Researcher: The target is a DUF4164 domain-containing protein from Rhodobacterales, possibly just one domain of it: MDQIVDFERRIELALDEIERFVSEYSSSPSLKTERDNDKLQDLAAENQLLTAQIESLKTQHNNELQSLIAEREEERETVKSLYKRLTEVVESPGD

The starting design is a 92-residue minibinder: MKKELKKDLKKLKKDFKKEKKKLDKLQESTEELLEIAEELAEEGDISEEFEEITEAIKAEIKKTKKIKKRAKKLIEATEELIEELEEEEEED

Predicted structure:
């Protein structure tokens, strides 16, 4: 349960970074100034940072998926064991 | 880059949905097992082991429901992120 809240928060942080990047690039009239090359280099550096954050987000999503799979398999095995025990009790193995 | 992220998120959402469907089937099977146990308990004397198994089945249903809730929230969070990325593409 707590992992879902943490997962959503991390997604929101990643979205904020993407929006910040897009806003800076789209609303940057200074790109046409004599400093356009410096600004493009700053945007490229920010793009690299955002790319690393996005890869971290994808890794976290994948870890959540693997956790769900592992928990489901554990529950499935427990239920199969309970089914087997129930049938053994009902079939009266003592006779 | 945003297209690649959206594509990867769609794959993750599909995998989350697949796991939720498997959890739905597990819950359904476990609930059917509980129904059988309860019907058998009405037919006659039940042992202490039978009662322990029945209570364990109930506990597993509760655990499966919690895991399903997590999967549902992950699907919803992933979908919202995909929609946000799609809106940004349309503005360009």

How does it sit on the target?

Modeller: All structures and outcomes here are computed rather than measured. Two binder helices lie along a helical stretch of the target. On the first, L12 and F16 meet target H61, L65 and L68, while D8 and E19 form salt bridges with target K58 and R72. The second runs back alongside, with F50, I53 and I57 covering target L82, L86 and V89, and R70 pairing with target E64 and E71.

Researcher: Would the binder mutation R70→P make a stronger or a weaker candidate?

Modeller: Weaker, by the prediction. This second-helix arginine gives up its salt bridges to target E64 and E71 and a hydrogen bond to target S67, and the proline touches target M1 instead. Losing those charge pairs probably hurts, and proline may also distort the helix.

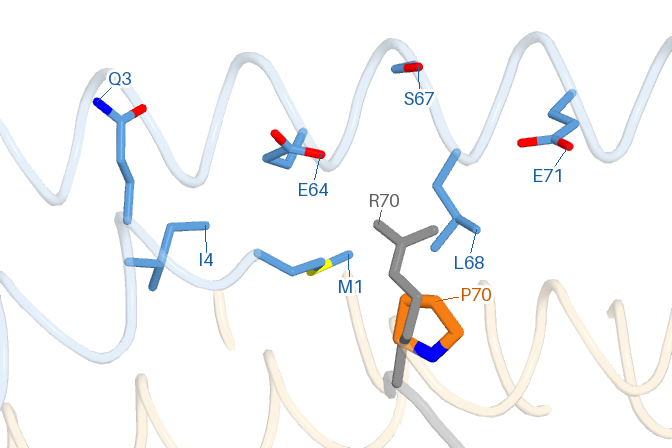
R70→P near target M1, Q3, I4, E64, S67, L68 and E71, with the old side chain gray, the new one orange and target residues blue. Only one of the repeated predictions is pictured each time, with dashes for its possible hydrogen bonds; the discussion ignores those that don't recur across predictions.

Researcher: Does L5→R make the binder stickier?

Modeller: No, it is predicted to be about equally sticky. Early in the first helix, L5 rests against target I54 and K58, whereas arginine only grazes target E12 and L15. Binder E84 gains a salt bridge to target R9, which may offset the lost packing.

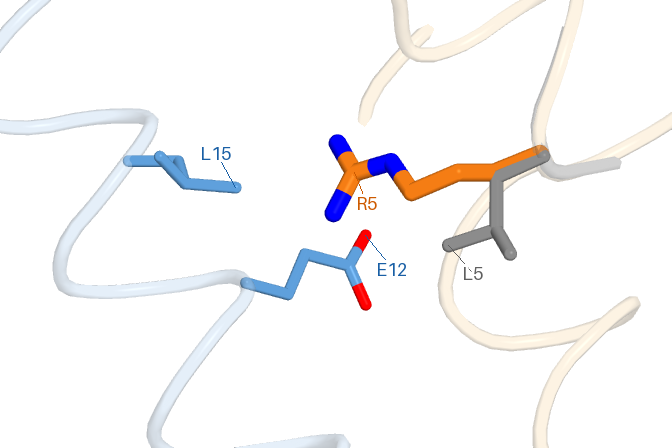
L5→R with target E12 and L15, the old binder laid onto the new pose.

Researcher: Would E19→Q be preferred over the parent, the best design so far?

Modeller: No, the parent is expected to bind better. E19, on the first helix, touches target I69 and pairs with target R72. Glutamine is similar in size but neutral, which suggests the charge matters. The variant cannot be placed reliably, so its contacts are unknown.

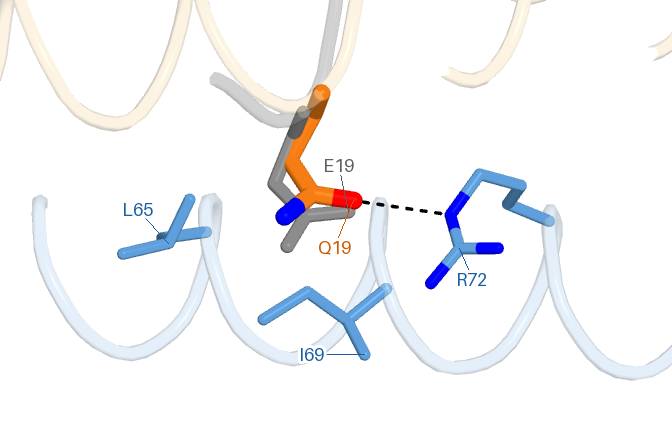
E19→Q with target L65, I69 and R72.

Researcher: Is K2→R a stronger or a weaker candidate?

Modeller: Neither; the predictions look equivalent. At the start of the first helix, lysine has no lasting contact, and arginine merely brushes target L15 and N47.

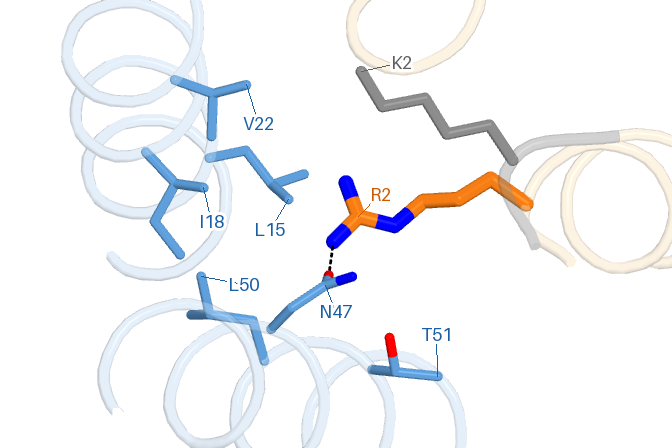
K2→R with target L15, I18, V22, N47, L50 and T51.

Researcher: Does K63→E make it stickier?

Modeller: No, less sticky, as modelled. K63 on the second helix lies against target E75. Glutamate puts a negative charge beside that acid, which already has binder E60 nearby, so repulsion is the likely cost.

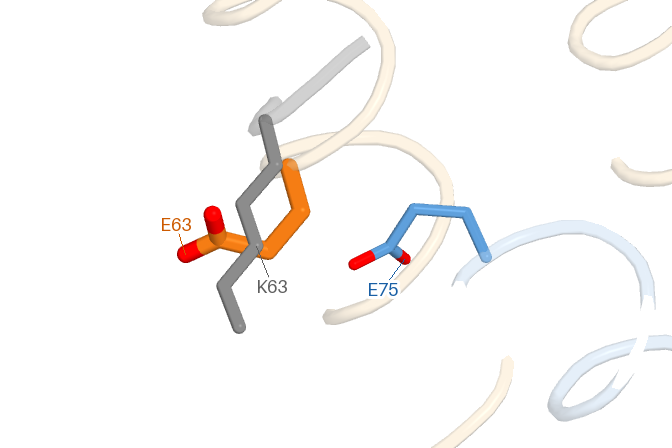
K63→E with target E75.

Researcher: Would I57→E be preferred for engaging the target?

Modeller: No, the parent is predicted to bind better. I57 on the second helix sits against target L82. The variant adopts a different pose, with the glutamate hydrogen-bonding to target H61 and touching target L65. A charge is presumably hard to accommodate in the original hydrophobic patch.

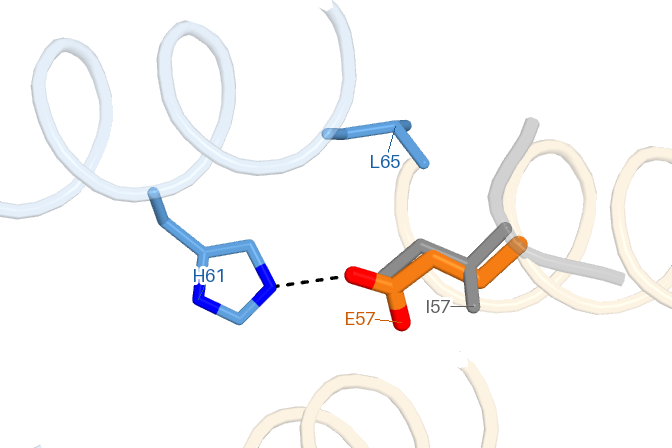
I57→E with target H61 and L65, the old binder superimposed on the new pose.

Researcher: Would L23→V be stronger or weaker?

Modeller: Neither, in computed binding. Both side chains reach from the first helix to target R72, so the smaller one apparently suffices.

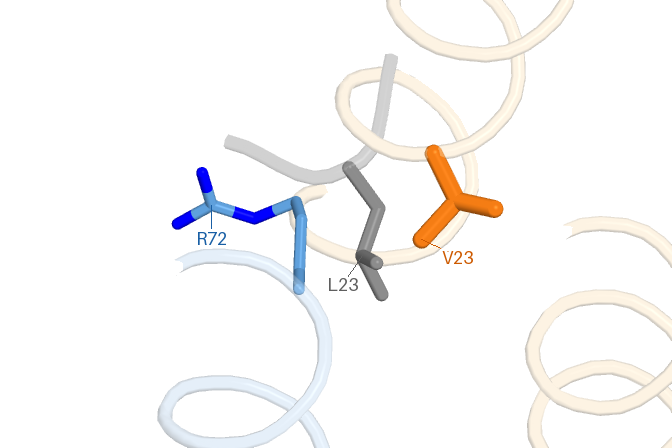
L23→V with target R72.

Researcher: Is the binder stickier with M1→Q?

Modeller: No, it is modelled as about equally sticky. The terminal methionine touches target T51, while glutamine finds no steady partner. Nearby, binder K2 gains a hydrogen bond to target N47, and binder L5 and L9 meet target E55 and K58, perhaps compensating. The starting design remains the parent.

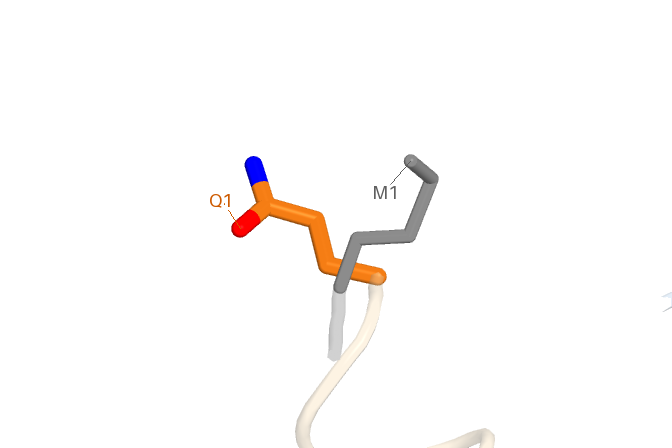
M1→Q, the old binder laid onto the new pose, with no target residue close enough to draw.

Researcher: Would I67→M be preferred over the parent?

Modeller: Yes, it is predicted to bind far better, and it becomes the new parent. On the second helix, isoleucine contacts target E71 and E75. Methionine keeps both and also reaches target L68 and R72. Its longer, unbranched side chain probably fits more closely against the leucine and the nonpolar stems of the charged residues.

Elsewhere, binder L5, L9 and E19 gain contacts with target E55, K58 and L68 respectively. Binder R70 loses its hydrogen bond to target S67, and binder L74 leaves target L68.

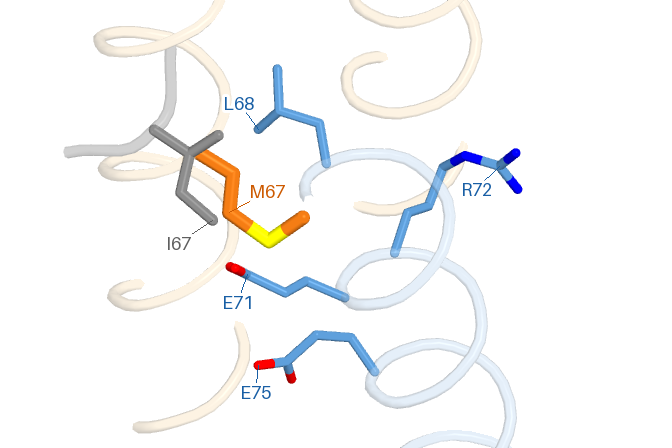
I67→M with target L68, E71, R72 and E75.

Researcher: On that parent, is K22→N a stronger or a weaker candidate?

Modeller: Neither; predicted binding is about the same. The first-helix lysine lies against target R72, positive beside positive. Asparagine keeps the contact and removes the charge, so that repulsion seems to cost little.

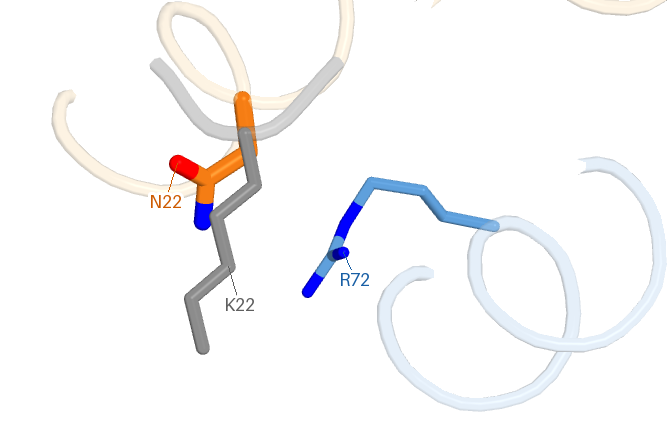
K22→N with target R72.

Researcher: Does R70→G make it stickier?

Modeller: No, it is expected to be less sticky. Arginine bridges to target E64 and E71 and leans on target L68, while glycine holds no stable contact. Binder E19 also loses packing against target L68 and R72. Glycine and proline both remove the salt bridges and both suit helices poorly, so either effect could explain the two results.

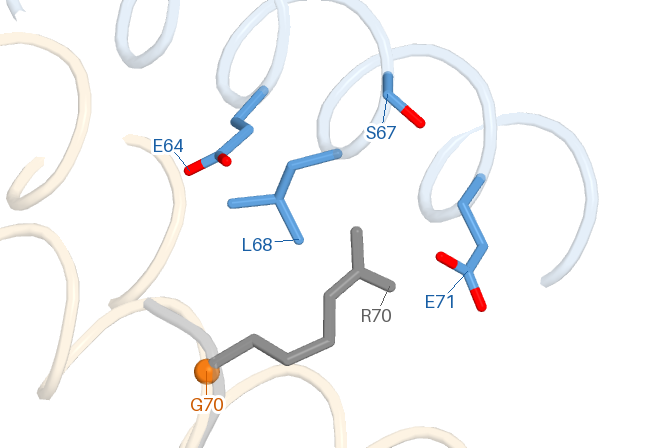
R70→G with target E64, S67, L68 and E71.

Researcher: Would E49→R be preferred over the parent?

Modeller: No; neither is predicted to bind better. Early in the second helix, both residues touch target V89. Arginine also reaches target D95, but a contact with the very end of the chain may be too loose to matter.

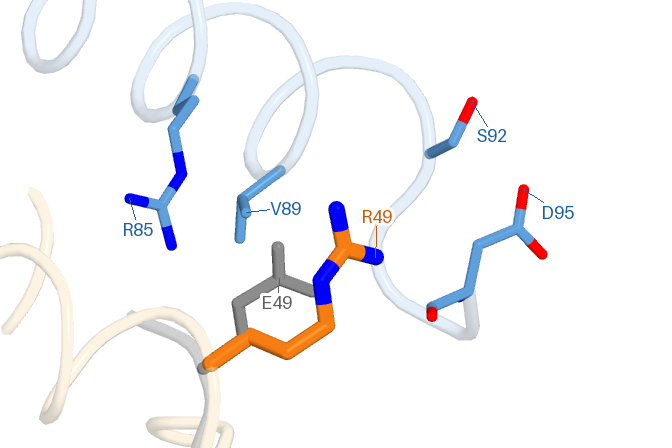
E49→R with target R85, V89, S92 and D95.

Researcher: Would K63→H be stronger or weaker?

Modeller: It seems equivalent in the prediction. Histidine stays against target E75 and adds a hydrogen bond to it, and binder T64 gains hydrogen bonding to the same acid. Taken with the glutamate step, this suggests position 63 can do without a full positive charge but tolerates a negative one poorly.

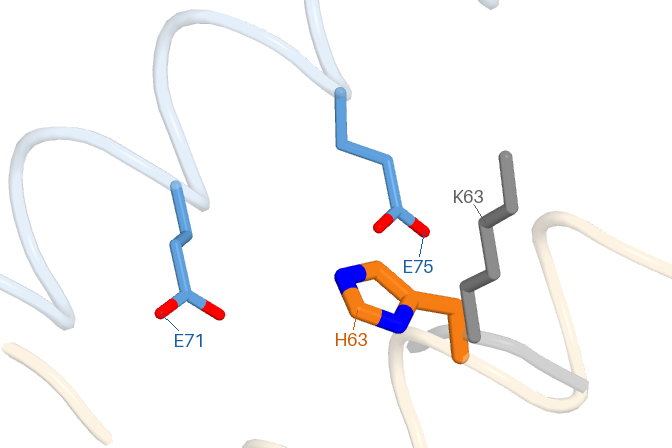
K63→H with target E71 and E75.

Researcher: Does D15→T make the binder stickier?

Modeller: No, less sticky, as computed. Both residues touch target L65 from the first helix, so the local contact doesn't explain it. The cost may be indirect: binder E19 loses packing with target L68 and R72, and binder R70 with target L68, although binder L23 and L26 gain target L68 and V79.

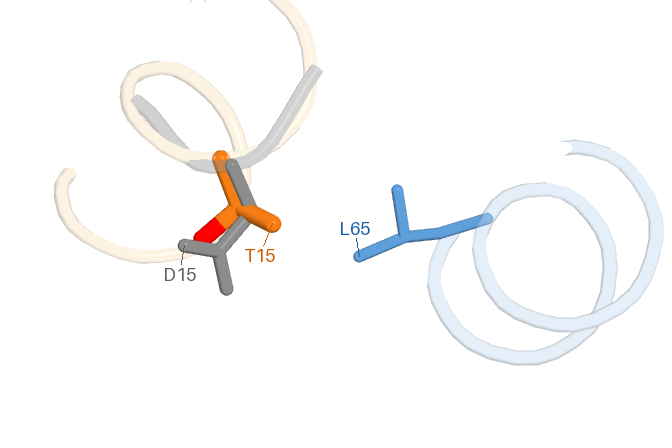
D15→T with target L65.

Researcher: Would L74→N be preferred for engaging the target?

Modeller: Yes, it is predicted to bind better, so it joins M67 in the parent. The second-helix leucine rests against target H61 and E64, whereas asparagine hydrogen-bonds to that histidine. A small amide plausibly suits these polar neighbours better than a hydrocarbon does.

Other shifts may contribute. Binder F16 gains target E64, binder E60 replaces K63 against target E75, and binder T64 gains a backbone hydrogen bond with that same E75. Binder T78 loses its own hydrogen bond to target H61.

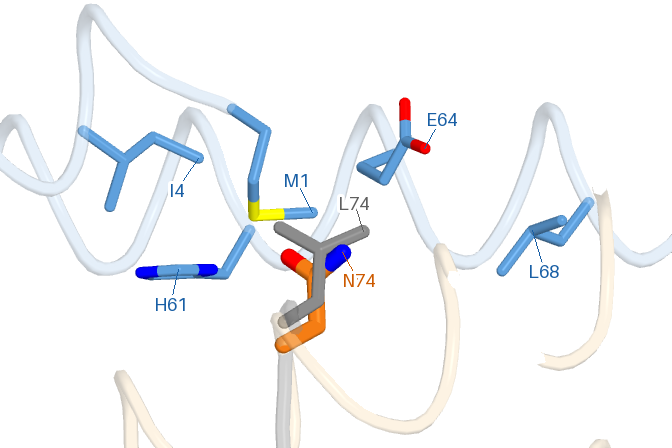
L74→N with target M1, I4, H61, E64 and L68.

Researcher: Is A77→S a stronger or a weaker candidate than this parent?

Modeller: Neither, as modelled. Further along the second helix, alanine just skims target H61, and serine hydrogen-bonds to it. However, binder E60 loses its packing and T64 its hydrogen bonds with target E75 as binder K63 returns there, so gains and losses may cancel.

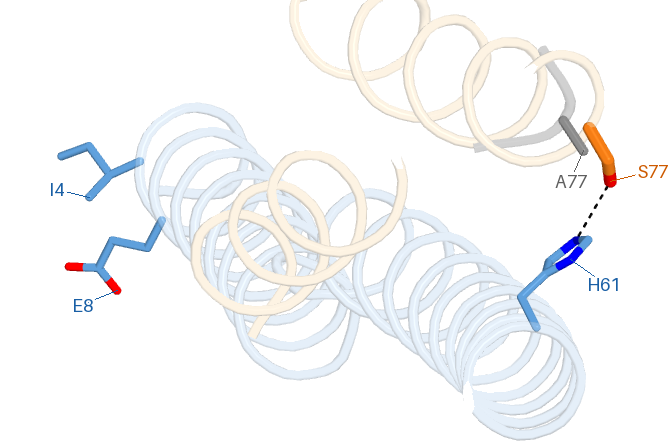
A77→S with target I4, E8 and H61.

Researcher: Does E19→Y make it stickier?

Modeller: No, it is predicted to be far less sticky. Glutamate lies against target L68, I69 and R72 and forms a salt bridge with the arginine. Tyrosine retains only target I69. Both replacements tried here remove the negative charge, which points to the salt bridge, and the bulky ring may also fit poorly.

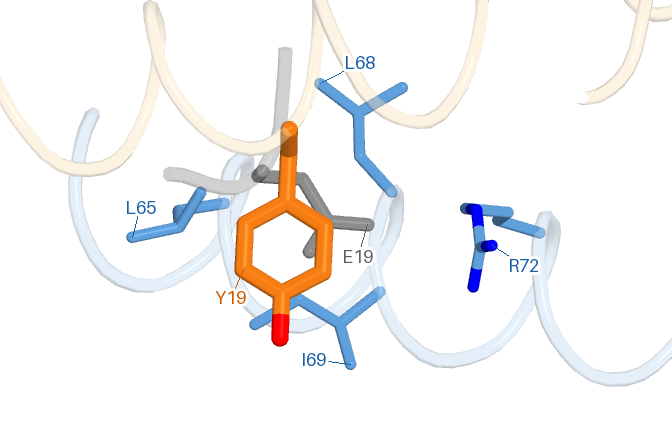
E19→Y with target L65, L68, I69 and R72.

Researcher: Would M1→N be preferred over the parent?

Modeller: No; neither is expected to bind better. In this parent the binder's first residue has no settled contact, and asparagine makes none either. Binder K63 again takes over from E60 and T64 at target E75, with no evident effect.

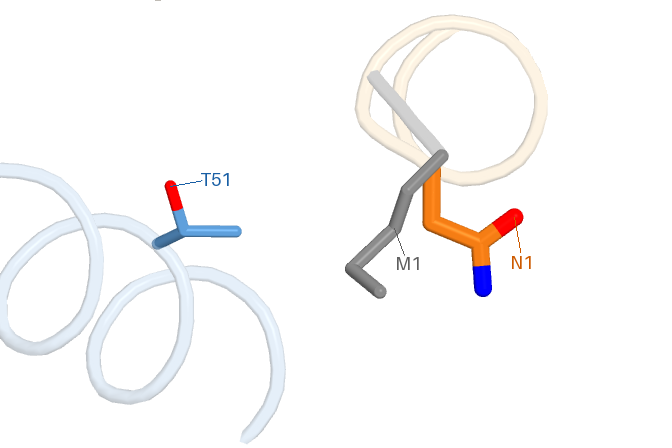
M1→N with target T51.

Researcher: Would K2→Q be stronger or weaker?

Modeller: Neither, by the prediction. Lysine hydrogen-bonds to target N47, and glutamine bonds to both target N47 and T51, with the same reshuffle around target E75. An added bond at an exposed helix end may gain little over bonding to water.

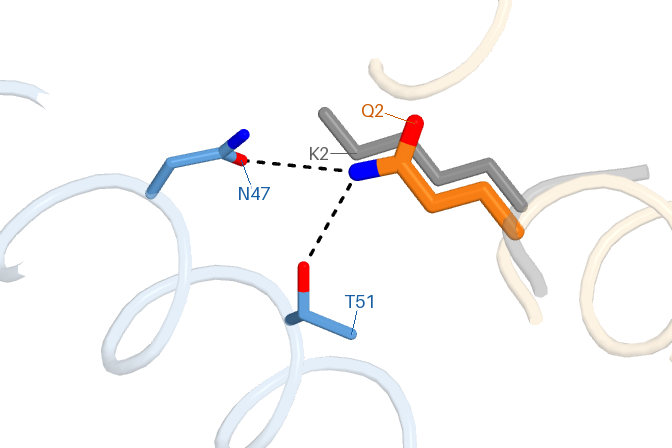
K2→Q with target N47 and T51.

Researcher: Which design comes out best overall?

Modeller: The one carrying I67→M + L74→N. It is predicted to bind far better than the start, and its interface is modelled with confidence: MKKELKKDLKKLKKDFKKEKKKLDKLQESTEELLEIAEELAEEGDISEEFEEITEAIKAEIKKTKKMKKRAKKNIEATEELIEELEEEEEED

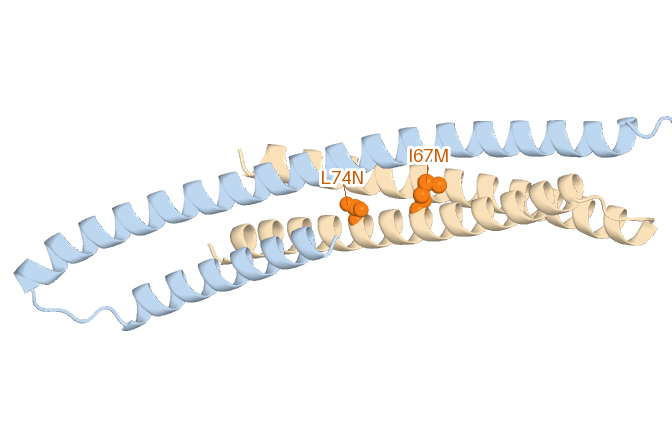
The final complex, with the target pale blue, the binder pale orange and the side chains changed by I67→M + L74→N as orange spheres.

Researcher: What does this target want from a binder?

Modeller: The predictions favor close packing and matched charges around target H61 to E75. On the binder, that means a long, flexible, nonpolar methionine at 67 reaching target L68 and R72, and a small polar asparagine at 74 for target H61. They favor keeping acidic E19 opposite target R72, basic R70 between target E64 and E71, and hydrophobic I57 against target L82. Aspartate is also preferred to threonine at binder position 15, for unclear reasons.

Binder positions 1, 2, 5, 22, 23, 49 and 77 tolerate the mutations tried, and an extra hydrogen bond alone does not assure a predicted gain. The changes to avoid are an acid at 57 or 63, a neutral or bulky replacement at 19, and proline or glycine at 70.